Client: How does a helical minibinder grip a site that mixes aromatic rings with charges of both signs, much of it on loops? The target is zebrafish EEF1A lysine methyltransferase 1.

Target sequence: MSQFWYSEETASRLAEELLQQAGEHGRIACLSAPSVYQKLKQLESVRSDGVSAVLLEFDRRFAAYGDEFVFYDYNNPLCLPEDLLPQSFDIVIADPPYLSEECLSKVTLTVKHLTKGKILLCTGAIMEEHAGKLLDLKMCSFLPRHNHNLANEFRCYVNYESRLLS

Starting binder: SSRYEGLTREERRAALLDDVLEYVGSMRSSDQFTLDQLYEMREEFDEILREAERSGDPDIIDFARSGFSDLEQYIRYREAQ

Predicted structure:
């Protein structure tokens, strides 16, 4: 298990949150969040809820996961396949690759395009003001953890009521 | 090595693919790691690379080698800072 990936506990908690918020036959978009997508796929064999997930990721090697992979470059945030219809995902989780206002602003365009309304953002604690301004998100009390301490502390931000992350 | 013990061929392939892609994905946060953490990551990834090579699966081998090369290049960059 990579020491720089979300911990098993964090990945499981985020996957459980997404499944609860998506509901039966719901759709989840995993935007630059391959660790959570991987957990959702690992759980697929024991689920019967009909939930599907799409992974939007820059590294094309993730296409090895198959048809649920979509190449995504945040510098072209609305350059998406036509079958990713606007506002067609019950929830979007985003884990932007850089802790900058520029990156978050571009990712925001993609998130707003994809979601029916619910957003789960995982990013640095230093991004709290921007998350509030750009997406009207509020910080959760749940502290996401990686297998090793990163230089920046991470937080979860949502625009809905969450019991698992509160 | 023990992580893959007792798995069928297909289960082992899936586990190797997950492990390789996990390390590839971790590189996007590499600017937040100390050199010591990067050296630990290299040792862990080297073990996965050896398992990928033993699998004989050319796609997994290519992914593992590409990811390991990326890590090695980044470590050299950081050592020069």
């Amino acid at each position: 298990m990579s020491q720089f990936w979300y911990s098993e506990e964090t990945a499981s908690r985020l996957a459980e949150e997404l499944l609860q918020q998506a509901g039966e036959h719901g759709r989840i978009a995993c935007l630059s969040a391959p660790s959570v997508y991987q957990k959702l796929k690992q759980l697929e064999s024991v689920r019967s809820d009909g939930v599907s997930a799409v992974l939007l990721e820059f590294d094309r090697r993730f296409a090895a996961y198959g048809d649920e992979f979509v190449f995504y470059d945040y510098n072209n945030p609305l350059c998406l396949p036509e079958d990713l219809l606007p506002q067609s995902f019950d929830i979007v989780i985003a884990d932007p690759p850089y802790l900058s206002e520029e990156c978050l602003s571009k990712v925001t365009l993609t998130v707003k395009h994809l979601t029916k309304g619910k957003i789960l953002l995982c990013t640095g604690a230093i991004m709290e003001e921007h998350a509030g301004k750009l997406l009207d998100l509020k910080m959760c009390s749940f502290l996401p953890r990686h297998n090793h301490n990163l230089a920046n502390e991470f937080r979860c931000y949502v625009n809905y009521e969450s019991r698992l992350l509160s | 090595s023990s992580r893959y013990e007792g798995l069928t061929r297909e289960e082992r392939r899936a586990a190797l693919l997950d492990d390789v892609l996990e390390y590839v994905g971790s590189m996007r946060s590499s600017d937040q790691f100390t050199l010591d953490q990067l050296y630990e990551m290299r040792e862990e990834f080297d073990e996965i690379l050896r398992e990928a090579e033993r699998s004989g699966d050319p796609d997994i081998i290519d992914f593992a080698r590409s990811g390991f090369s990326d890590l090695e290049q980044y470590i050299r960059y950081r050592e020069a800072q």

Consultant: It combines packing with polar pairing. Binder Leu21 lies against target Phe62 and Tyr65, while binder Arg28 and Asp70 form salt bridges with target Asp95 and Arg61, respectively. Every structure and outcome here is computed, with no experiment behind it.

Client: The first trial is Y23T. Binder Tyr23 rests against target Ser2. What happens?

Consultant: Probably a predicted loss, so the start remains the incumbent. Thr23 finds no steady partner, perhaps because it is too short.

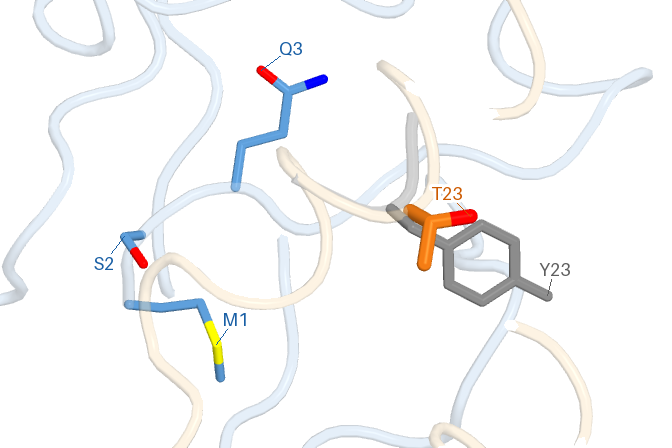
Y23T near target Met1, Ser2 and Gln3, with the old side chain gray, the new one orange and target residues blue. Only one of the repeated predictions is pictured each time, with dashes for its possible hydrogen bonds; a bond that most other predictions lack is treated as absent in the text.

Client: And E22Q? Binder Glu22 touches target Met1, Ser2 and Trp5, hydrogen-bonding to the Ser2 backbone.

Consultant: A predicted gain makes this the incumbent. Gln22 keeps target Trp5 and hydrogen-bonds to Gln38. A neutral amide, able to donate as well as accept, may suit that spot better than a carboxylate.

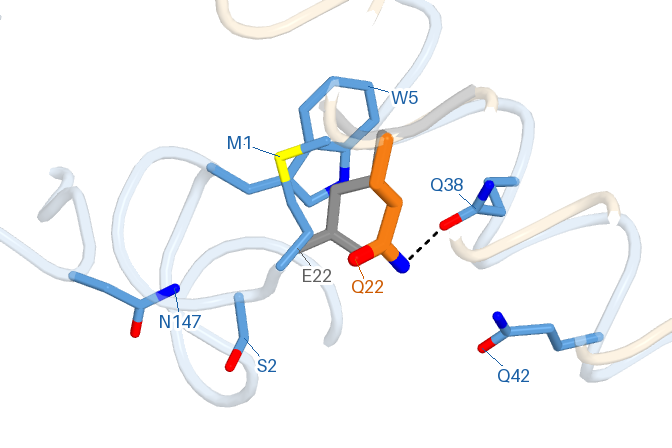
E22Q with target Met1, Ser2, Trp5 and Gln38.

Client: What about Q37E? Binder Gln37 touches target Phe4 and bonds to the Asn149 backbone.

Consultant: The predicted loss is large. Glu37 has no steady contact, the binder shifts, and its Leu21 and Val24 leave target Arg61. Losing the amide's hydrogen-bond donor may be the cause.

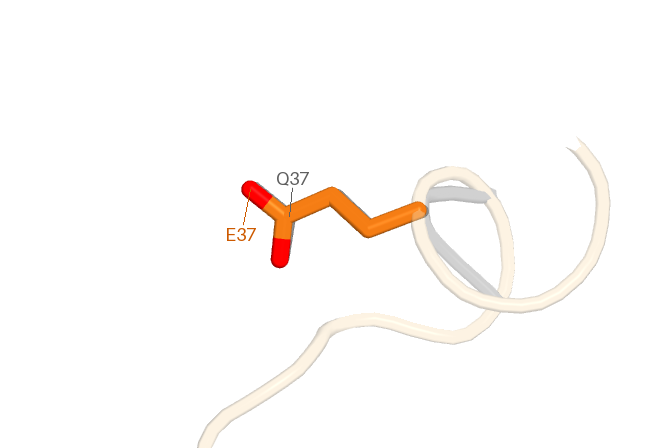
Q37E, with the old binder laid onto the new pose.

Client: In G67A, the binder's glycine only grazes target Arg61. Does a methyl matter?

Consultant: The prediction is level, and the incumbent stays. Ala67 also just grazes Arg61. The pose shifts, with contacts gained and lost elsewhere that may cancel out.

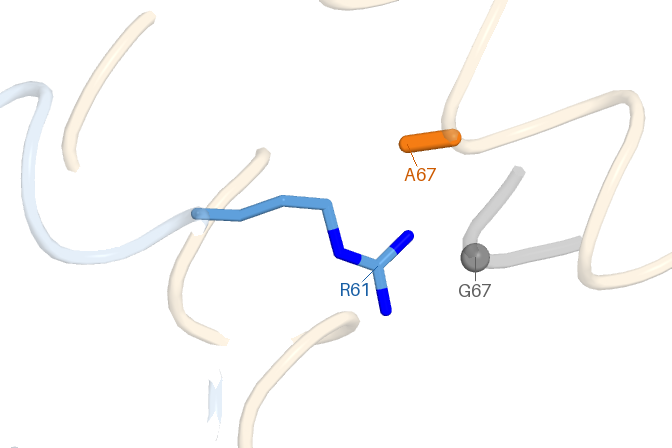
G67A with target Arg61.

Client: Take Y23W with E44W. Binder Tyr23 now brushes target Met1, and binder Glu44 touches and bonds to target Gln3.

Consultant: Together they bring a large predicted loss. The binder can no longer be placed reliably. The bulky indoles may crowd the target's N-terminal loop, but neither can be blamed individually.

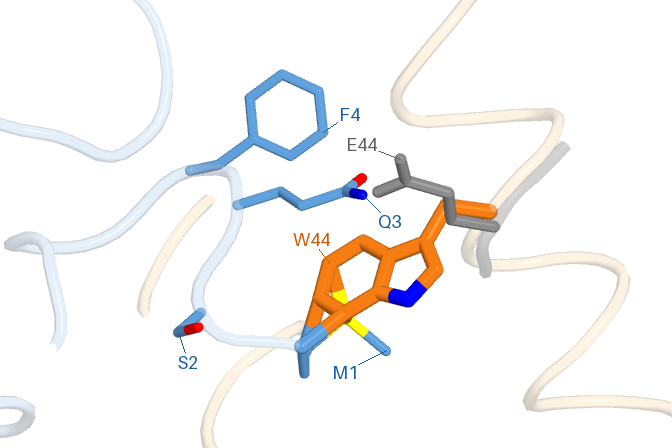
E44W with target Met1, Ser2, Gln3 and Phe4.

Client: How does Q22N fare, shortening the binder amide that meets target Trp5 and Gln38?

Consultant: It is a predicted tie, so Gln22 stays. Asn22 instead bonds to the target's Ser2 backbone and touches Gln3, suggesting that either amide can find partners here.

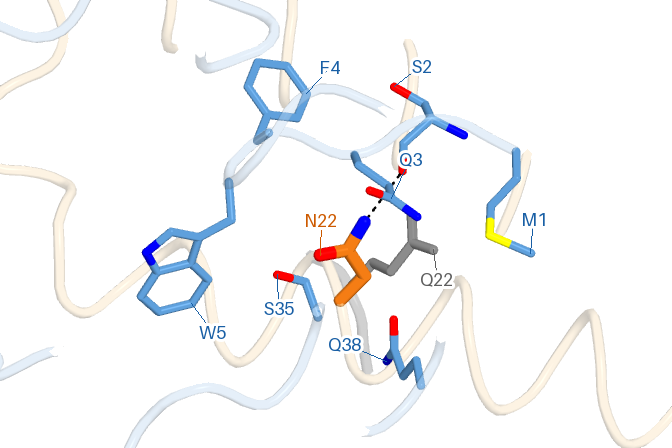
Q22N with target Ser2, Gln3, Trp5 and Gln38.

Client: And S26L with Q32K? Binder Ser26 touches target Met1 and Phe4, bonding to the latter's backbone. Binder Gln32 pairs backbone to backbone with target Ala151.

Consultant: Neither a predicted gain nor a loss, and neither mutation is kept. In a shifted pose, Leu26 lies against target Phe4 and Trp5, while Lys32 scarcely reaches target Leu150. Hydrophobic packing may offset the lost hydrogen bonds.

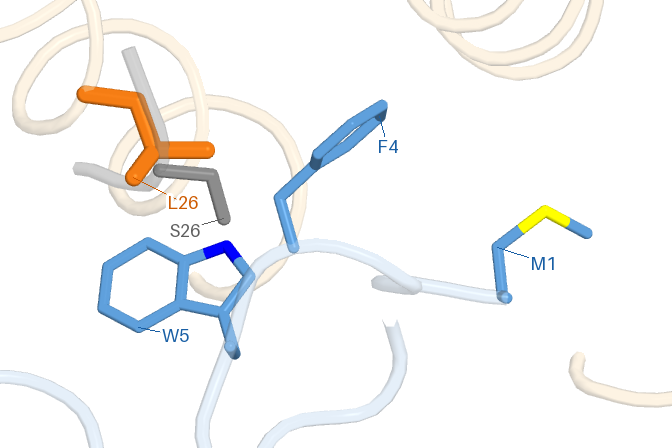
S26L with target Met1, Phe4 and Trp5.

Client: What of D18W with Q22N? Binder Asp18 bonds to target Tyr65 and, through its backbone, Gln38. Binder Gln22 meets target Trp5 and Gln38.

Consultant: A large predicted loss follows, with no dependable binding arrangement. Since Q22N alone is tolerated, Trp18 is the likely cause, putting a bulky ring where a small acceptor fits.

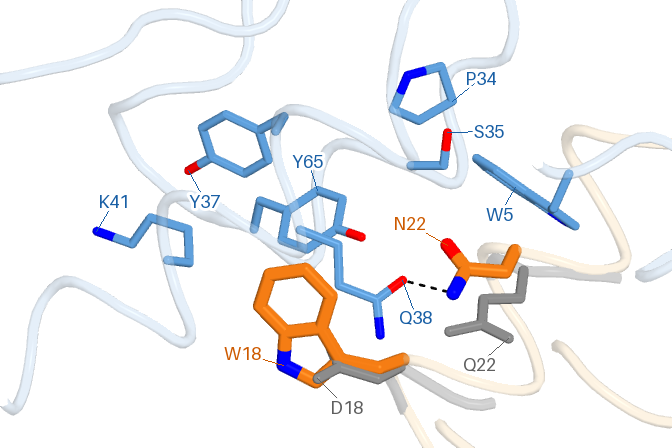
Q22N and D18W with target Trp5, Gln38 and Tyr65.

Client: Consider Q22E with E44Q. Binder Gln22 has those same partners, and binder Glu44 holds target Gln3.

Consultant: This pair suffers a large predicted loss. The binder shifts, Glu22 touches target Met1 and Trp5 without the Gln38 bond, and Gln44 has no steady partner. Undoing E22Q probably explains part of it.

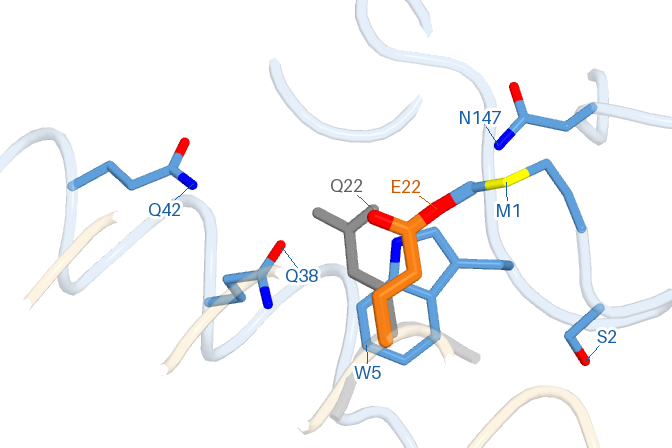
Q22E with target Met1, Trp5 and Gln38.

Client: How about V24E with F33N? Binder Val24 leans on target Arg61, and binder Phe33 on target Phe4 and Leu150.

Consultant: The result is a large predicted loss, leaving the binder's placement uncertain. Removing nonpolar packing plausibly costs more than an acid near Arg61 could repay, though the mutations are not separated.

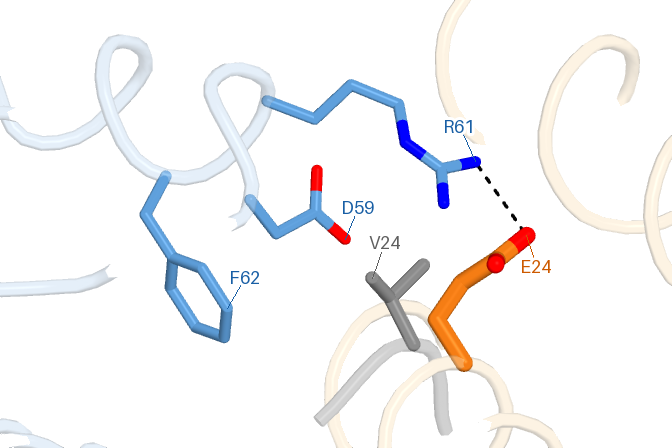
V24E with target Asp59, Arg61 and Phe62.

Client: And Q22N with Y23H? Binder Gln22 meets target Trp5 and Gln38, while binder Tyr23 skims target Met1.

Consultant: Predicted binding is essentially unchanged, so the incumbent holds. The pose shifts and both new residues settle against target Trp5, with Asn22 hydrogen-bonding to it. That looks like an even exchange.

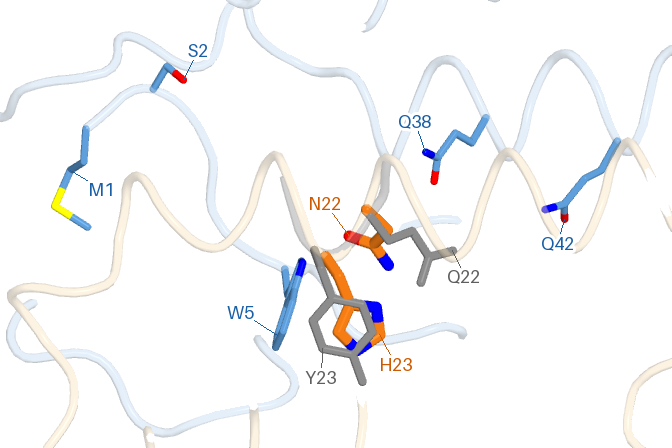
Q22N and Y23H with target Met1, Trp5 and Gln38.

Client: What about Q37N with F63Y? Binder Gln37 contacts target Phe4 and Asn149, and binder Phe63 covers target Arg61 and Ala64.

Consultant: That gives a predicted gain, and both join the incumbent. Asn37 keeps the bond to the target's Asn149 backbone, and Tyr63 keeps the old ring's partners. Elsewhere, binder Tyr23 reaches target Phe4 and binder Arg28 reaches target Phe58. The contacts offer no clear explanation.

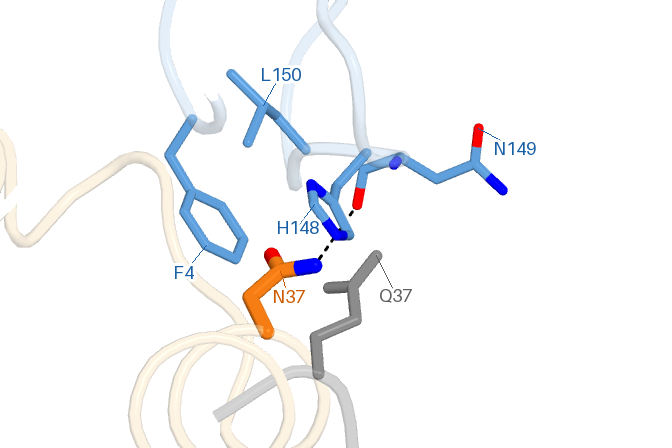
Q37N with target Phe4 and Asn149.

Client: Then E44Q with D59Q? Binder Glu44 now bonds to target His148, and binder Asp59 has no steady partner.

Consultant: The prediction comes out even, and neither is adopted. The pose shifts, with Gln44 grazing the target's N-terminal loop and Gln59 grazing target Ala64. Neither charge seems essential in this setting.

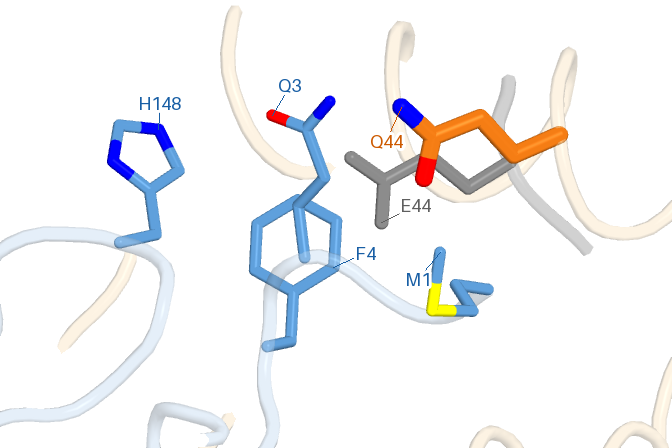
E44Q with target Met1, Gln3, Phe4 and His148.

Client: Suppose S26K, Q32Y, S66E and D70W come together. Binder Ser26 touches target Trp5, and binder Gln32 meets target Pro97, Ala151 and Phe154. Binder Ser66 hydrogen-bonds to target Arg61, which binder Asp70 holds by a salt bridge.

Consultant: They produce a large predicted loss despite new contacts. Lys26 bonds to the target's Ser32 and Asp95 backbones, Tyr32 bonds to target Asp95 and Pro96, and Glu66 pairs with target Arg61. Trp70 has no steady contact. Losing Asp70 or burying a lysine might be costly, but the contacts do not settle it.

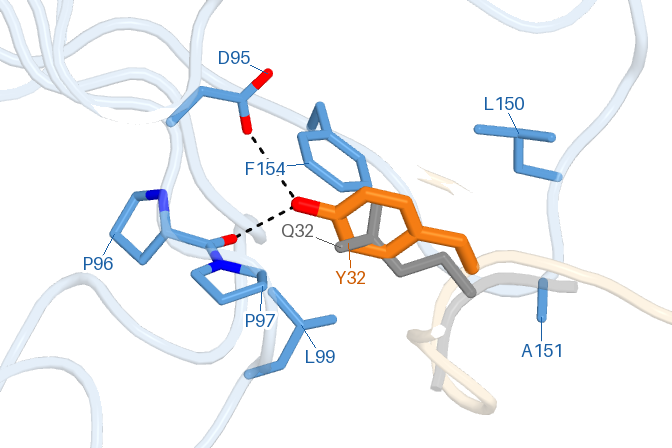
Q32Y with target Asp95, Pro96, Ala151 and Phe154.

Client: What about R3K, S29Y, N37Q and Y63I? Binder Arg3 grazes target Met1, and binder Ser29 grazes target Trp5 and Pro97. Binder Asn37 bonds to target Asn149, and binder Tyr63 covers target Arg61 and Ala64.

Consultant: The set earns a predicted gain and becomes the incumbent. In a shifted pose, Tyr29 bonds to target Asp95 and lies against His146 and Leu150. Gln37 touches target Phe4, Ile63 keeps target Arg61, and Lys3 stays marginal. Tyrosine plausibly fills space that serine leaves empty, although no variant isolates it.

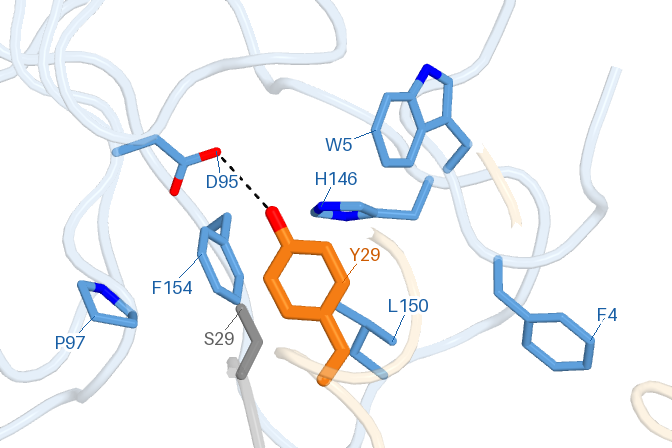
S29Y with target Asp95, His146 and Leu150.

Client: And D18K, Q22N, Y23K and S26G? Binder Asp18 bonds to target Gln38, Gln42 and Tyr65, and binder Gln22 meets target Met1, Ser2, Trp5 and Gln38. Binder Tyr23 touches target Ser2, while binder Ser26 bonds to target Ser2 and Phe4.

Consultant: It is a predicted loss, so the incumbent stands. Lys18 merely touches target Gln38, and Gly26 hardly reaches the target. Asn22 still bonds to target Gln38, and Lys23 bonds to the target's Ser2 backbone. The hydrogen bonds lost at binder positions 18 and 26 are a plausible cause.

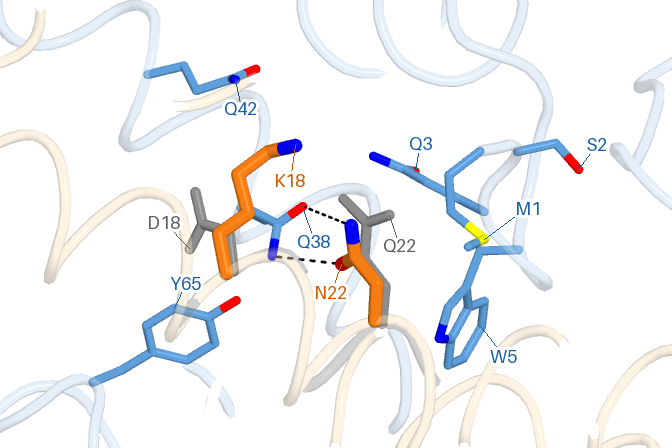
Q22N and D18K with target Gln3, Gln38, Gln42 and Tyr65.

Client: Which design ranks best overall?

Consultant: The one carrying R3K, E22Q, S29Y and F63I, with binder position 37 back at glutamine. It shows a large predicted gain over the start, and its interface is modelled with confidence.

Final binder: SSKYEGLTREERRAALLDDVLQYVGSMRYSDQFTLDQLYEMREEFDEILREAERSGDPDIIDIARSGFSDLEQYIRYREAQ

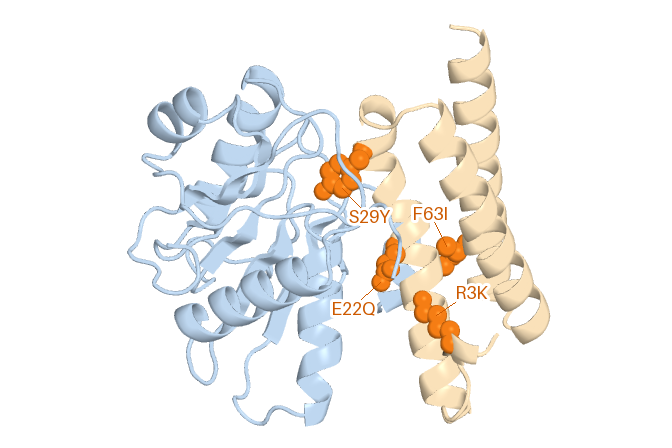
The final complex, with the target pale blue, the binder pale orange and side chains that differ from the start as orange spheres.

Client: So what does this target want from a binder?

Consultant: The predictions favor nonpolar packing in two areas. Binder Leu17, Leu21, Val24 and Ile63 cover the target helix from Arg61 to Tyr65, while binder Phe33 and Met41 gather around target Phe4.

Around that packing they favor specific polar partners. On the binder, that means Asp18 for target Gln42 and Tyr65, a neutral amide at positions 22 and 37, Arg28 for the target's Ser32 and Asp95 backbones, and Ser66 and Asp70 for target Arg61. Binder Tyr29 appears to suit target Asp95 and Leu150, though its support comes from a combined trial.

They disfavor glutamate at binder positions 22 and 37, tryptophan at 18 and probably threonine at 23. Also avoid tryptophans at both 23 and 44, or polar replacements for both Val24 and Phe33.